Nanobody variants against a PqqD family protein from Brevundimonas

The target is a PqqD family protein from Brevundimonas: MGHQRFQDEDQIVAARGLLTTRVDGEVMAMSIDRGACYGLDPIGSRIWELLETPITVGDLVARLTREYEVDAAVCRTDVCALLSSMESEGMILRV

The starting nanobody, numbered sequentially and not by an antibody scheme: QVQLVESGGGLVQAGGSLRLSCAASGFTDPVLEDGWYRQAPGKQRELVAAITRGGRINYADFVEGRFTISRGNAKNTVYLQMNSLSVEDTAVYYCATLLLLTPYLNGEYWGQGTQVTVSS

Co-folded model of the target and the binder:
């Protein structure tokens, strides 16, 4: 039993100050402040692209559900888990 | 919060040995790989040794059989046994751990480092 950490109307964006690059089409991001380097797979990299401009959680899930033709509830669960990890790592900000 | 703590560094004469230890904590995520890196003044950080979850080991060419990476038991502990040290091995040594944060995102974290100084 968990709390919903993200509501559909929450607006989020990729944090500035990460050094990003692509290796074989996958995003890698480095945070000097945290002493950490992050790697995203192709789906994670697509999500990162959508986060480069502010977007609501609801719109993010809707886009991904359509693009990948997956069950919306499963998509939301996976996206929100990723967003929670990204937020904890300082990779995204709430607007 | 992920925390990596290196220990075992110090001053040692050329030809000597040191054993570095790394204790990792603050996570429940699966570990994909552990490693040791080093950085000498004015140089870029470079890989020394890495060990995968399955136990596959990779050493940098300059190690030349002198160093051994290994894992400890129940705790997330990683060691670097360094033998036949030379002045060129003088550097700050960092441990690193690669975590699977989600199926779409991994994260590699670094310790603060431990100084190894080899005198001739």
């Amino acid at each position: 039993m968990g709390h919903q950490r993200f509501q559909d109307e929450d607006q989020i964006v990729a944090a500035r100050g990460l050094l990003t690059t692509r290796v074989d089409g996958e995003v890698m991001a480095m945070s000097i402040d945290r002493g950490a380097c992050y790697g995203l797979d192709p789906i994670g990299s697509r999500i990162w692209e959508l986060l480069e401009t502010p977007i609501t959680v609801g719109d993010l899930v809707a886009r991904l559900t359509r693009e990948y033709e997956v069950d919306a509830a499963v998509c939301r669960t996976d996206v929100c888990a990723l967003l929670s990890s990204m937020e904890s790592e300082g990779m995204i900000l709430r607007v | 919060q992920v925390q990596l703590v290196e220990s075992g560094g110090g001053l040692v004469q050329a030809g000597g040995s040191l054993r570095l230890s790394c204790a990792a904590s603050g996570f429940t995520d699966p570990v994909l790989e552990d490693g040791w890196y080093r950085q000498a003044p004015g140089k870029q950080r470079e890989l020394v040794a890495a060990i995968t979850r399955g136990g596959r080991i990779n050493y940098a060419d300059f190690v030349e059989g002198r160093f051994t990476i290994s894992r400890g038991n129940a705790k997330n502990t990683v060691y670097l046994q360094m033998n036949s040290l030379s002045v060129e091995d003088t550097a700050v040594y960092y441990c690193a751990t690669l975590l699977l944060l989600t199926p779409y995102l991994n994260g590699e974290y670094w310790g603060q480092g431990t100084q190894v100084t080899v005198s001739s």

Every structure and outcome here is a computed prediction, and none comes from measurement.

The first mutant carries Y109L in the binder's CDR3 loop, where Tyr109 lies against target Ala36 and Glu89 and hydrogen bonds to the glutamate. It ranks far lower than the starting design, which remains the running best. No reliable binding pose is predicted, perhaps because leucine supplies neither the flat ring nor the hydroxyl.

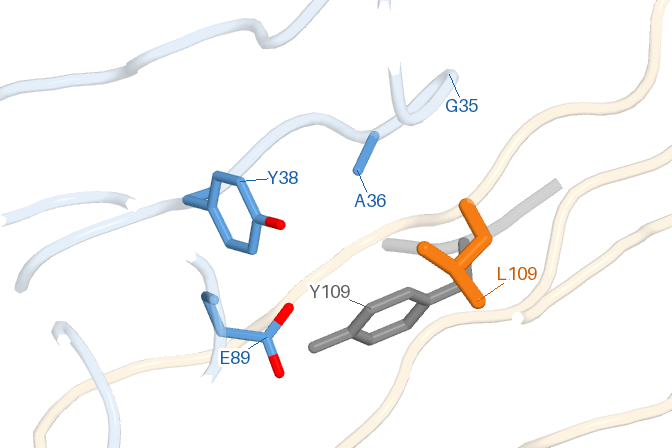
Y109L near target Ala36 and Glu89, with the old side chain gray, the new one orange and target residues blue. The close-ups each come from a single predicted structure, whose polar contacts are dashed; some don't hold up in repeat predictions, and the text doesn't count them.

L105V shortens a binder side chain that nestles among target Leu40, Leu82 and Met91. Predicted affinity is much lower, and the nanobody cannot be placed with confidence. Valine is also hydrophobic, but it probably lacks the reach to fill this nonpolar patch.

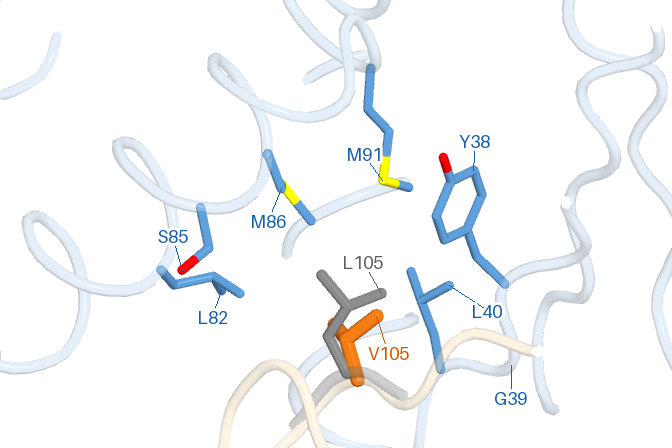
L105V among target residues including Leu40, Leu82 and Met91.

L101G removes the binder side chain that rests on target Tyr38 and Glu89. The predicted effect is strongly negative. The complex has no dependable geometry, which may reflect both lost packing and the extra flexibility that glycine gives a loop.

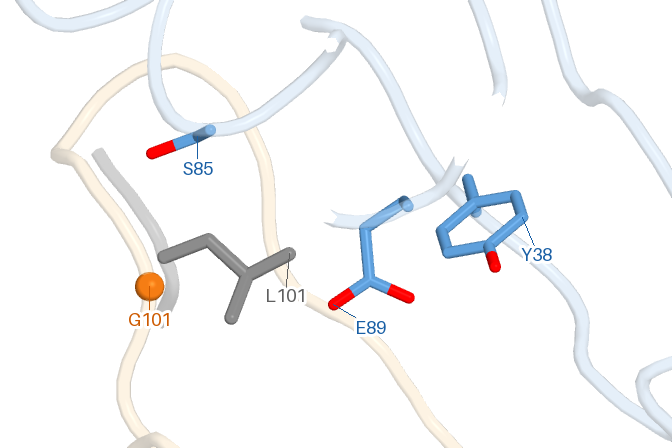
L101G with target Tyr38, Ser85 and Glu89.

L105H and Y109W are made together, replacing the leucine that meets target Leu40, Leu82 and Met91 and the tyrosine that meets Ala36 and Glu89. The mutant ranks far lower and has no trustworthy pose. Histidine may be too polar for the hydrophobic patch, and tryptophan may be unable to mimic the tyrosine's bond, but their effects cannot be separated.

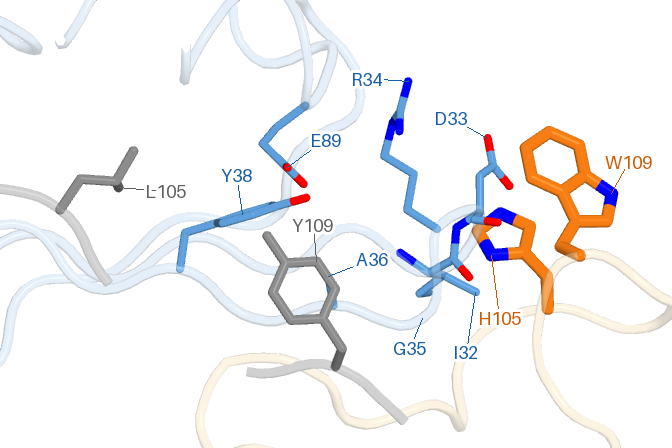
L105H and Y109W laid onto the earlier design's pose, near target Ala36, Tyr38 and Glu89.

G107F puts an aromatic ring at binder Gly107, which only grazes target Cys37 and Tyr38. Predicted affinity is far lower. No convincing complex emerges, suggesting that light contact at a glycine need not mean there is room for a side chain.

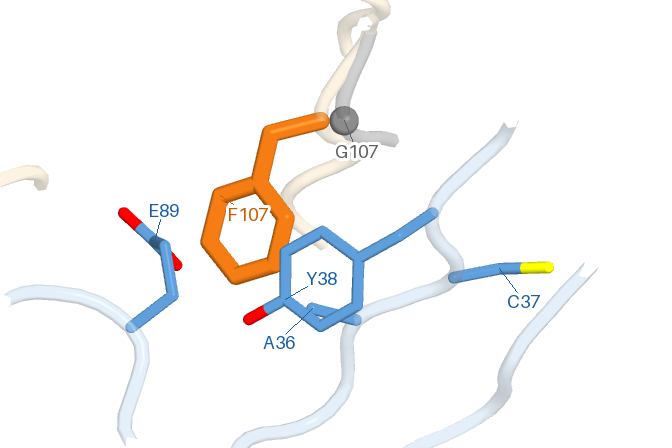
G107F laid onto the earlier design's pose, beside target Cys37 and Tyr38.

G107I gives the same glycine, at the edge of target Cys37 and Tyr38, a branched aliphatic side chain. This ranks much lower, and the binding mode is uncertain. Isoleucine branches close to the backbone, so it could crowd the target strand or prevent a loop shape that glycine allows.

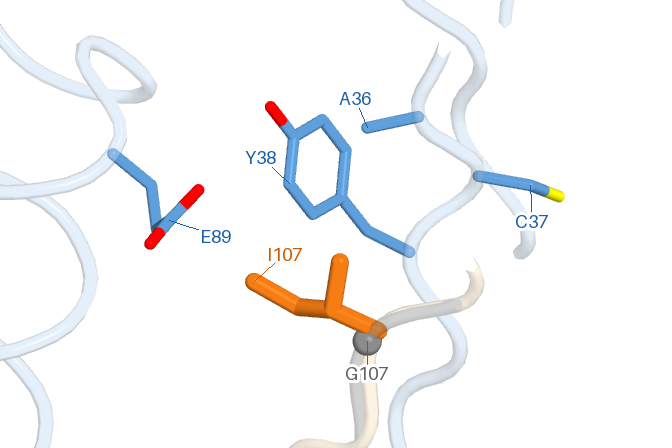
G107I with target Ala36, Cys37, Tyr38 and Glu89.

E108L replaces a binder glutamate whose backbone hydrogen bonds to the backbone of target Cys37. The mutant ranks higher and becomes the running best. Leu108 makes the same bond, so the contacts do not explain the gain. An uncharged, more hydrophobic side chain may simply sit more easily beside this strand.

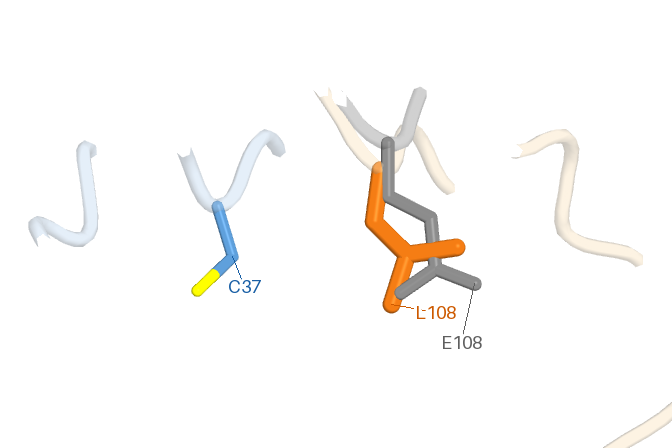
E108L beside target Cys37.

With Leu108 carried forward, G107W places the largest side chain where the binder's glycine skims target Cys37 and Tyr38. The predicted effect is sharply negative, with no well-defined pose. As with phenylalanine and isoleucine, excess bulk or lost backbone freedom is a plausible cause.

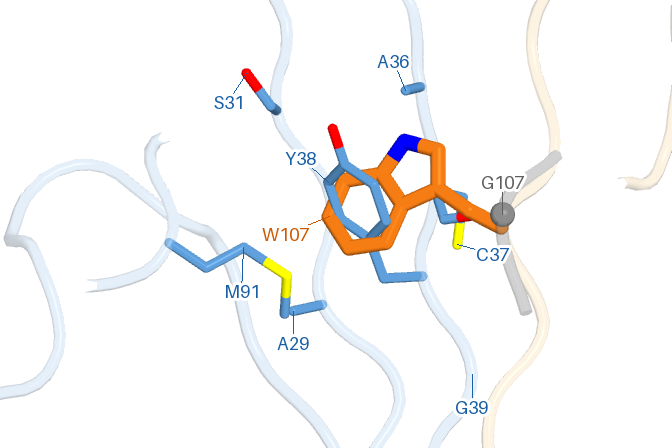
G107W laid onto the earlier design's pose, near target Cys37, Tyr38 and Gly39.

The next mutant combines Y104Q and Y109T. Binder Tyr104 pairs its backbone with target Asp41, contacts Asp41, Ile43, Asp78 and Leu82, and hydrogen bonds to Asp78, while binder Tyr109 touches Ala36 and bonds to Glu89. Predicted affinity is much lower than for the running best. Gln104 loses Asp78 but keeps the other contacts, Thr109 merely brushes target Gly35, and binder Leu105 picks up target Tyr38. Losing the bonds to the acidic side chains is a likely cost, though neither change is tested alone.

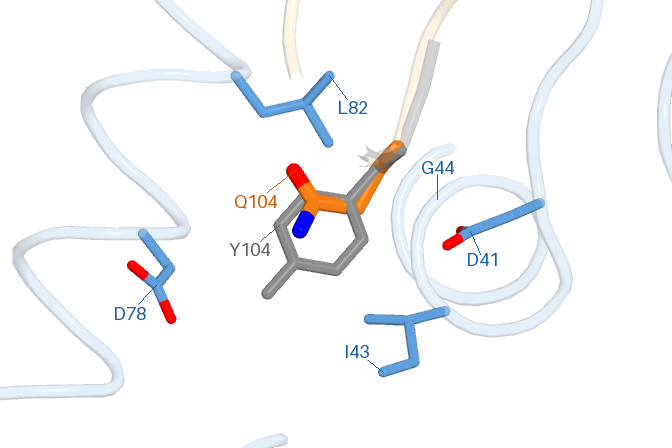
Y104Q with target Asp41, Ile43, Asp78 and Leu82.

Y104H and N106T alter the tyrosine bonded to target Asp41 and Asp78, along with a binder asparagine that rests on target Gly39 and bonds to its backbone through both main chain and side chain. The predicted effect is positive, and both changes join the running best. His104 keeps the backbone pairing and adds a side-chain bond to Asp41 while giving up Asp78. Thr106 retains the bonds to Gly39 with less packing, and binder Thr102 eases away from target Leu82. Histidine plausibly suits this acidic spot as a compact hydrogen-bond donor, but the gain belongs to the pair.

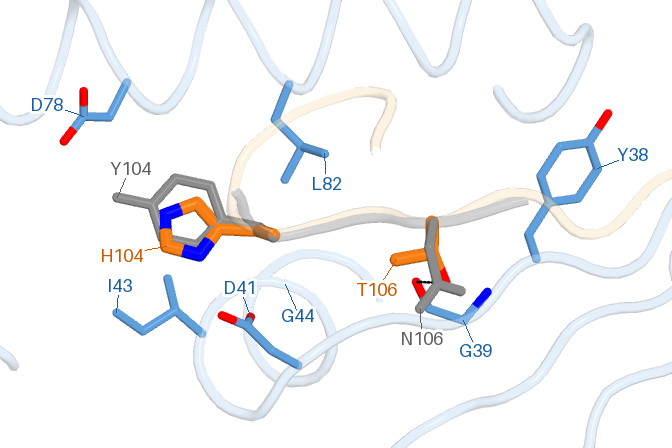
Y104H and N106T near target Gly39, Asp41, Ile43 and Asp78.

G107K introduces a long, positively charged side chain at the binder glycine that lightly meets target Cys37 and Tyr38. It ranks lower. Lys107 lies against Tyr38 and forms a salt bridge with target Glu89, but also approaches the positive charge of target Arg34. Meanwhile binder Leu101 loses Tyr38, and binder Tyr109 loses Ala36 and its bond to Glu89. The lysine appears to make its contacts at its neighbours' expense.

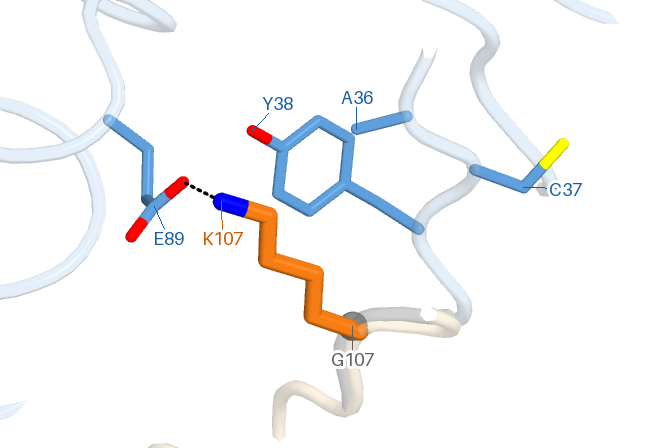
G107K beside target Ala36, Cys37, Tyr38 and Glu89.

T102L replaces a binder threonine in marginal contact with target Ala81, Leu82 and Ser85. Predicted affinity is far lower. Leu102 actually sits more closely against these helix residues, so the contacts do not account for the result. The position may need a polar group, or leucine's shape may strain the loop.

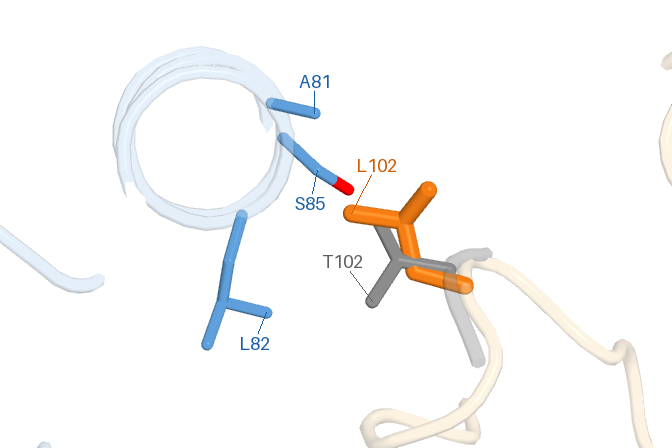
T102L with target Ala81, Leu82 and Ser85.

L101V trims the binder leucine that leans on target Tyr38 and Glu89. The predicted effect is negative. Val101 loses both partners and only grazes target Ser85. Taken with the glycine mutant, this suggests that the position needs leucine's length.

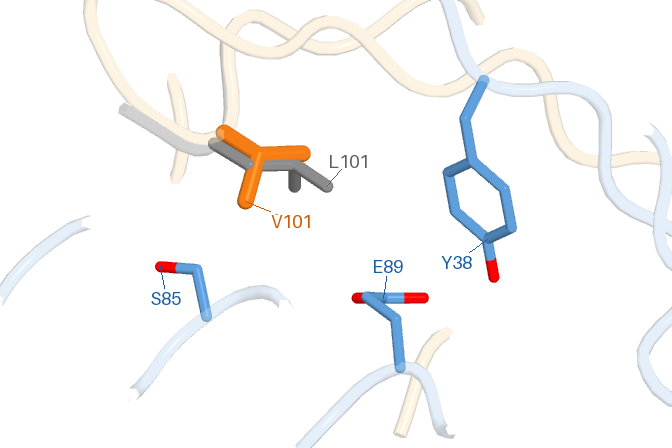
L101V near target Tyr38, Ser85 and Glu89.

T106S takes a methyl group from the binder threonine that hydrogen bonds to the backbone of target Gly39. This mutant ranks lower. Ser106 preserves the same bonds, leaving no explanation in the contacts. Threonine's branched side chain may better hold the extended backbone used in strand pairing.

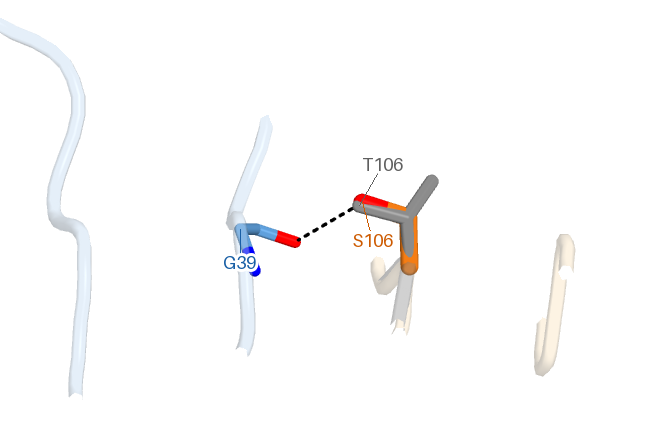
T106S beside target Gly39.

L108Y puts a ring on the binder residue whose backbone pairs with target Cys37. Predicted affinity is essentially unchanged, and the running best keeps leucine. Tyr108 maintains the pairing and adds packing against Cys37. The position seems to accept either large uncharged side chain, with no evident benefit from the added contact.

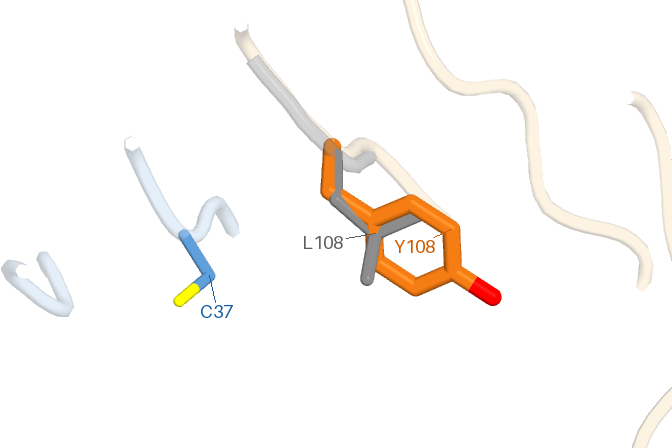
L108Y beside target Cys37.

T102H places an imidazole ring where the binder's threonine just reaches target Ala81, Leu82 and Ser85. The mutant ranks higher and takes over as the running best. His102 lies against Ala81 and Leu82 and hydrogen bonds to the target's Asp78 side chain and to the backbone of Asp78 and Leu82. The backbone of binder Leu101 also gains a bond to Ser85. Since leucine packs here too yet fares badly, the polar bonds are the likelier source of the gain.

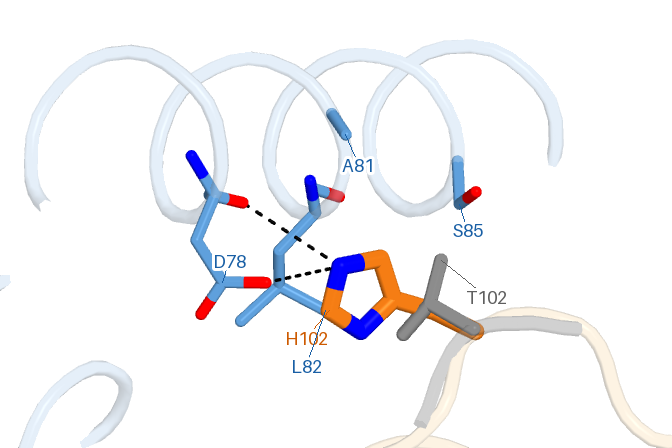
T102H with target Asp78, Ala81, Leu82 and Ser85.

L108D and Y109V change adjacent binder residues, the leucine paired with target Cys37 and the tyrosine that touches target Ala36 and bonds to Glu89. Together they have a strongly negative predicted effect. Asp108 keeps the backbone bond and rests against Cys37, whereas Val109 makes no consistent contact with the target. Both the lost tyrosine and the return of negative charge at 108 could contribute.

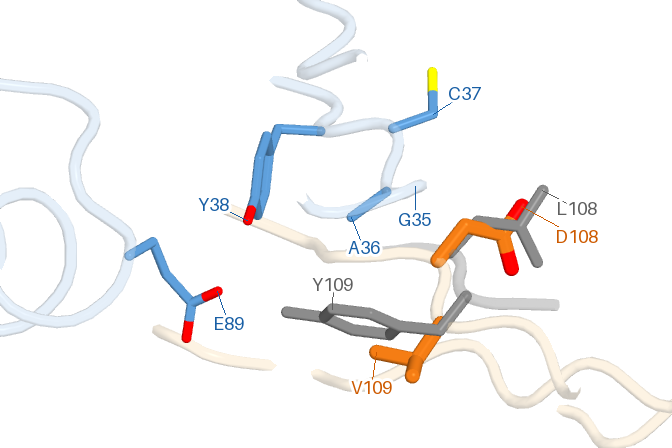
L108D and Y109V near target Ala36, Cys37 and Glu89.

Y109I alone exchanges the binder tyrosine at target Ala36 and Glu89 for a branched hydrophobic residue. Predicted affinity is lower. Ile109 makes only glancing contact with target Gly35, Ala36 and Glu89, and it cannot hydrogen bond to the glutamate. Hydrophobicity apparently does not substitute for tyrosine's reach and hydroxyl.

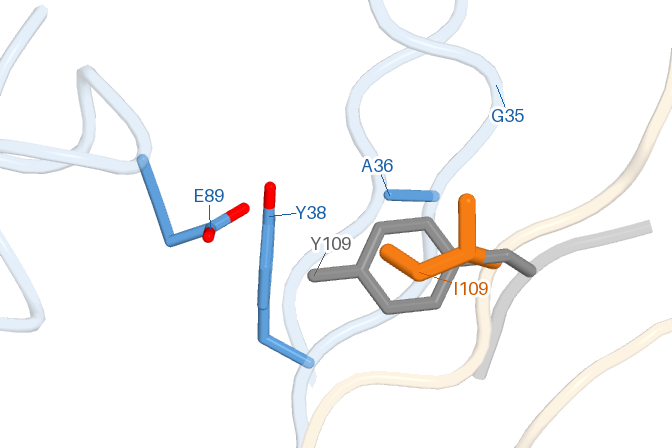
Y109I with target Gly35, Ala36, Tyr38 and Glu89.

The best design overall carries T102H, Y104H, N106T and E108L. It ranks far higher than the start, and its interface is predicted with confidence.

Its sequence is: QVQLVESGGGLVQAGGSLRLSCAASGFTDPVLEDGWYRQAPGKQRELVAAITRGGRINYADFVEGRFTISRGNAKNTVYLQMNSLSVEDTAVYYCATLLLLHPHLTGLYWGQGTQVTVSS

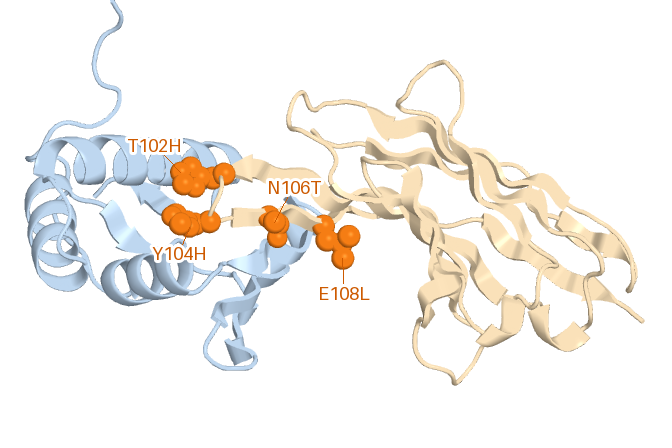
The whole final complex, with the target pale blue, the binder pale orange and the side chains that differ from the start as orange spheres.

The predictions favor a binder whose CDR3 runs along the target's strand and the loop that follows, with the backbones of binder residues 108, 106 and 104 bonded to target Cys37, Gly39 and Asp41, respectively. Along this stretch, threonine is preferred to serine at 106, and leucine or tyrosine serves at 108, where leucine outranks glutamate. Framework Trp110 of the binder also rests on Cys37, though it is never varied.

Around that pairing, the favored side chains are full-length leucines for packing and polar rings beside the target's acidic residues. Binder Leu105 fills the patch formed by Leu40, Leu82 and Met91, and binder Leu101 reaches Tyr38 and Glu89. Of the binder's rings, His102 bonds to the helix at Asp78 and Leu82, and Tyr109 bonds to Glu89. His104, tested only alongside Thr106, bonds to both Asp41 and Asp78 in the final model.

The predictions disfavor shortening either of those leucines, putting leucine at 102, replacing Tyr109, or giving Gly107 a large side chain. Added packing or a new salt bridge does not by itself mean higher predicted affinity, especially when it displaces contacts that the loop already makes.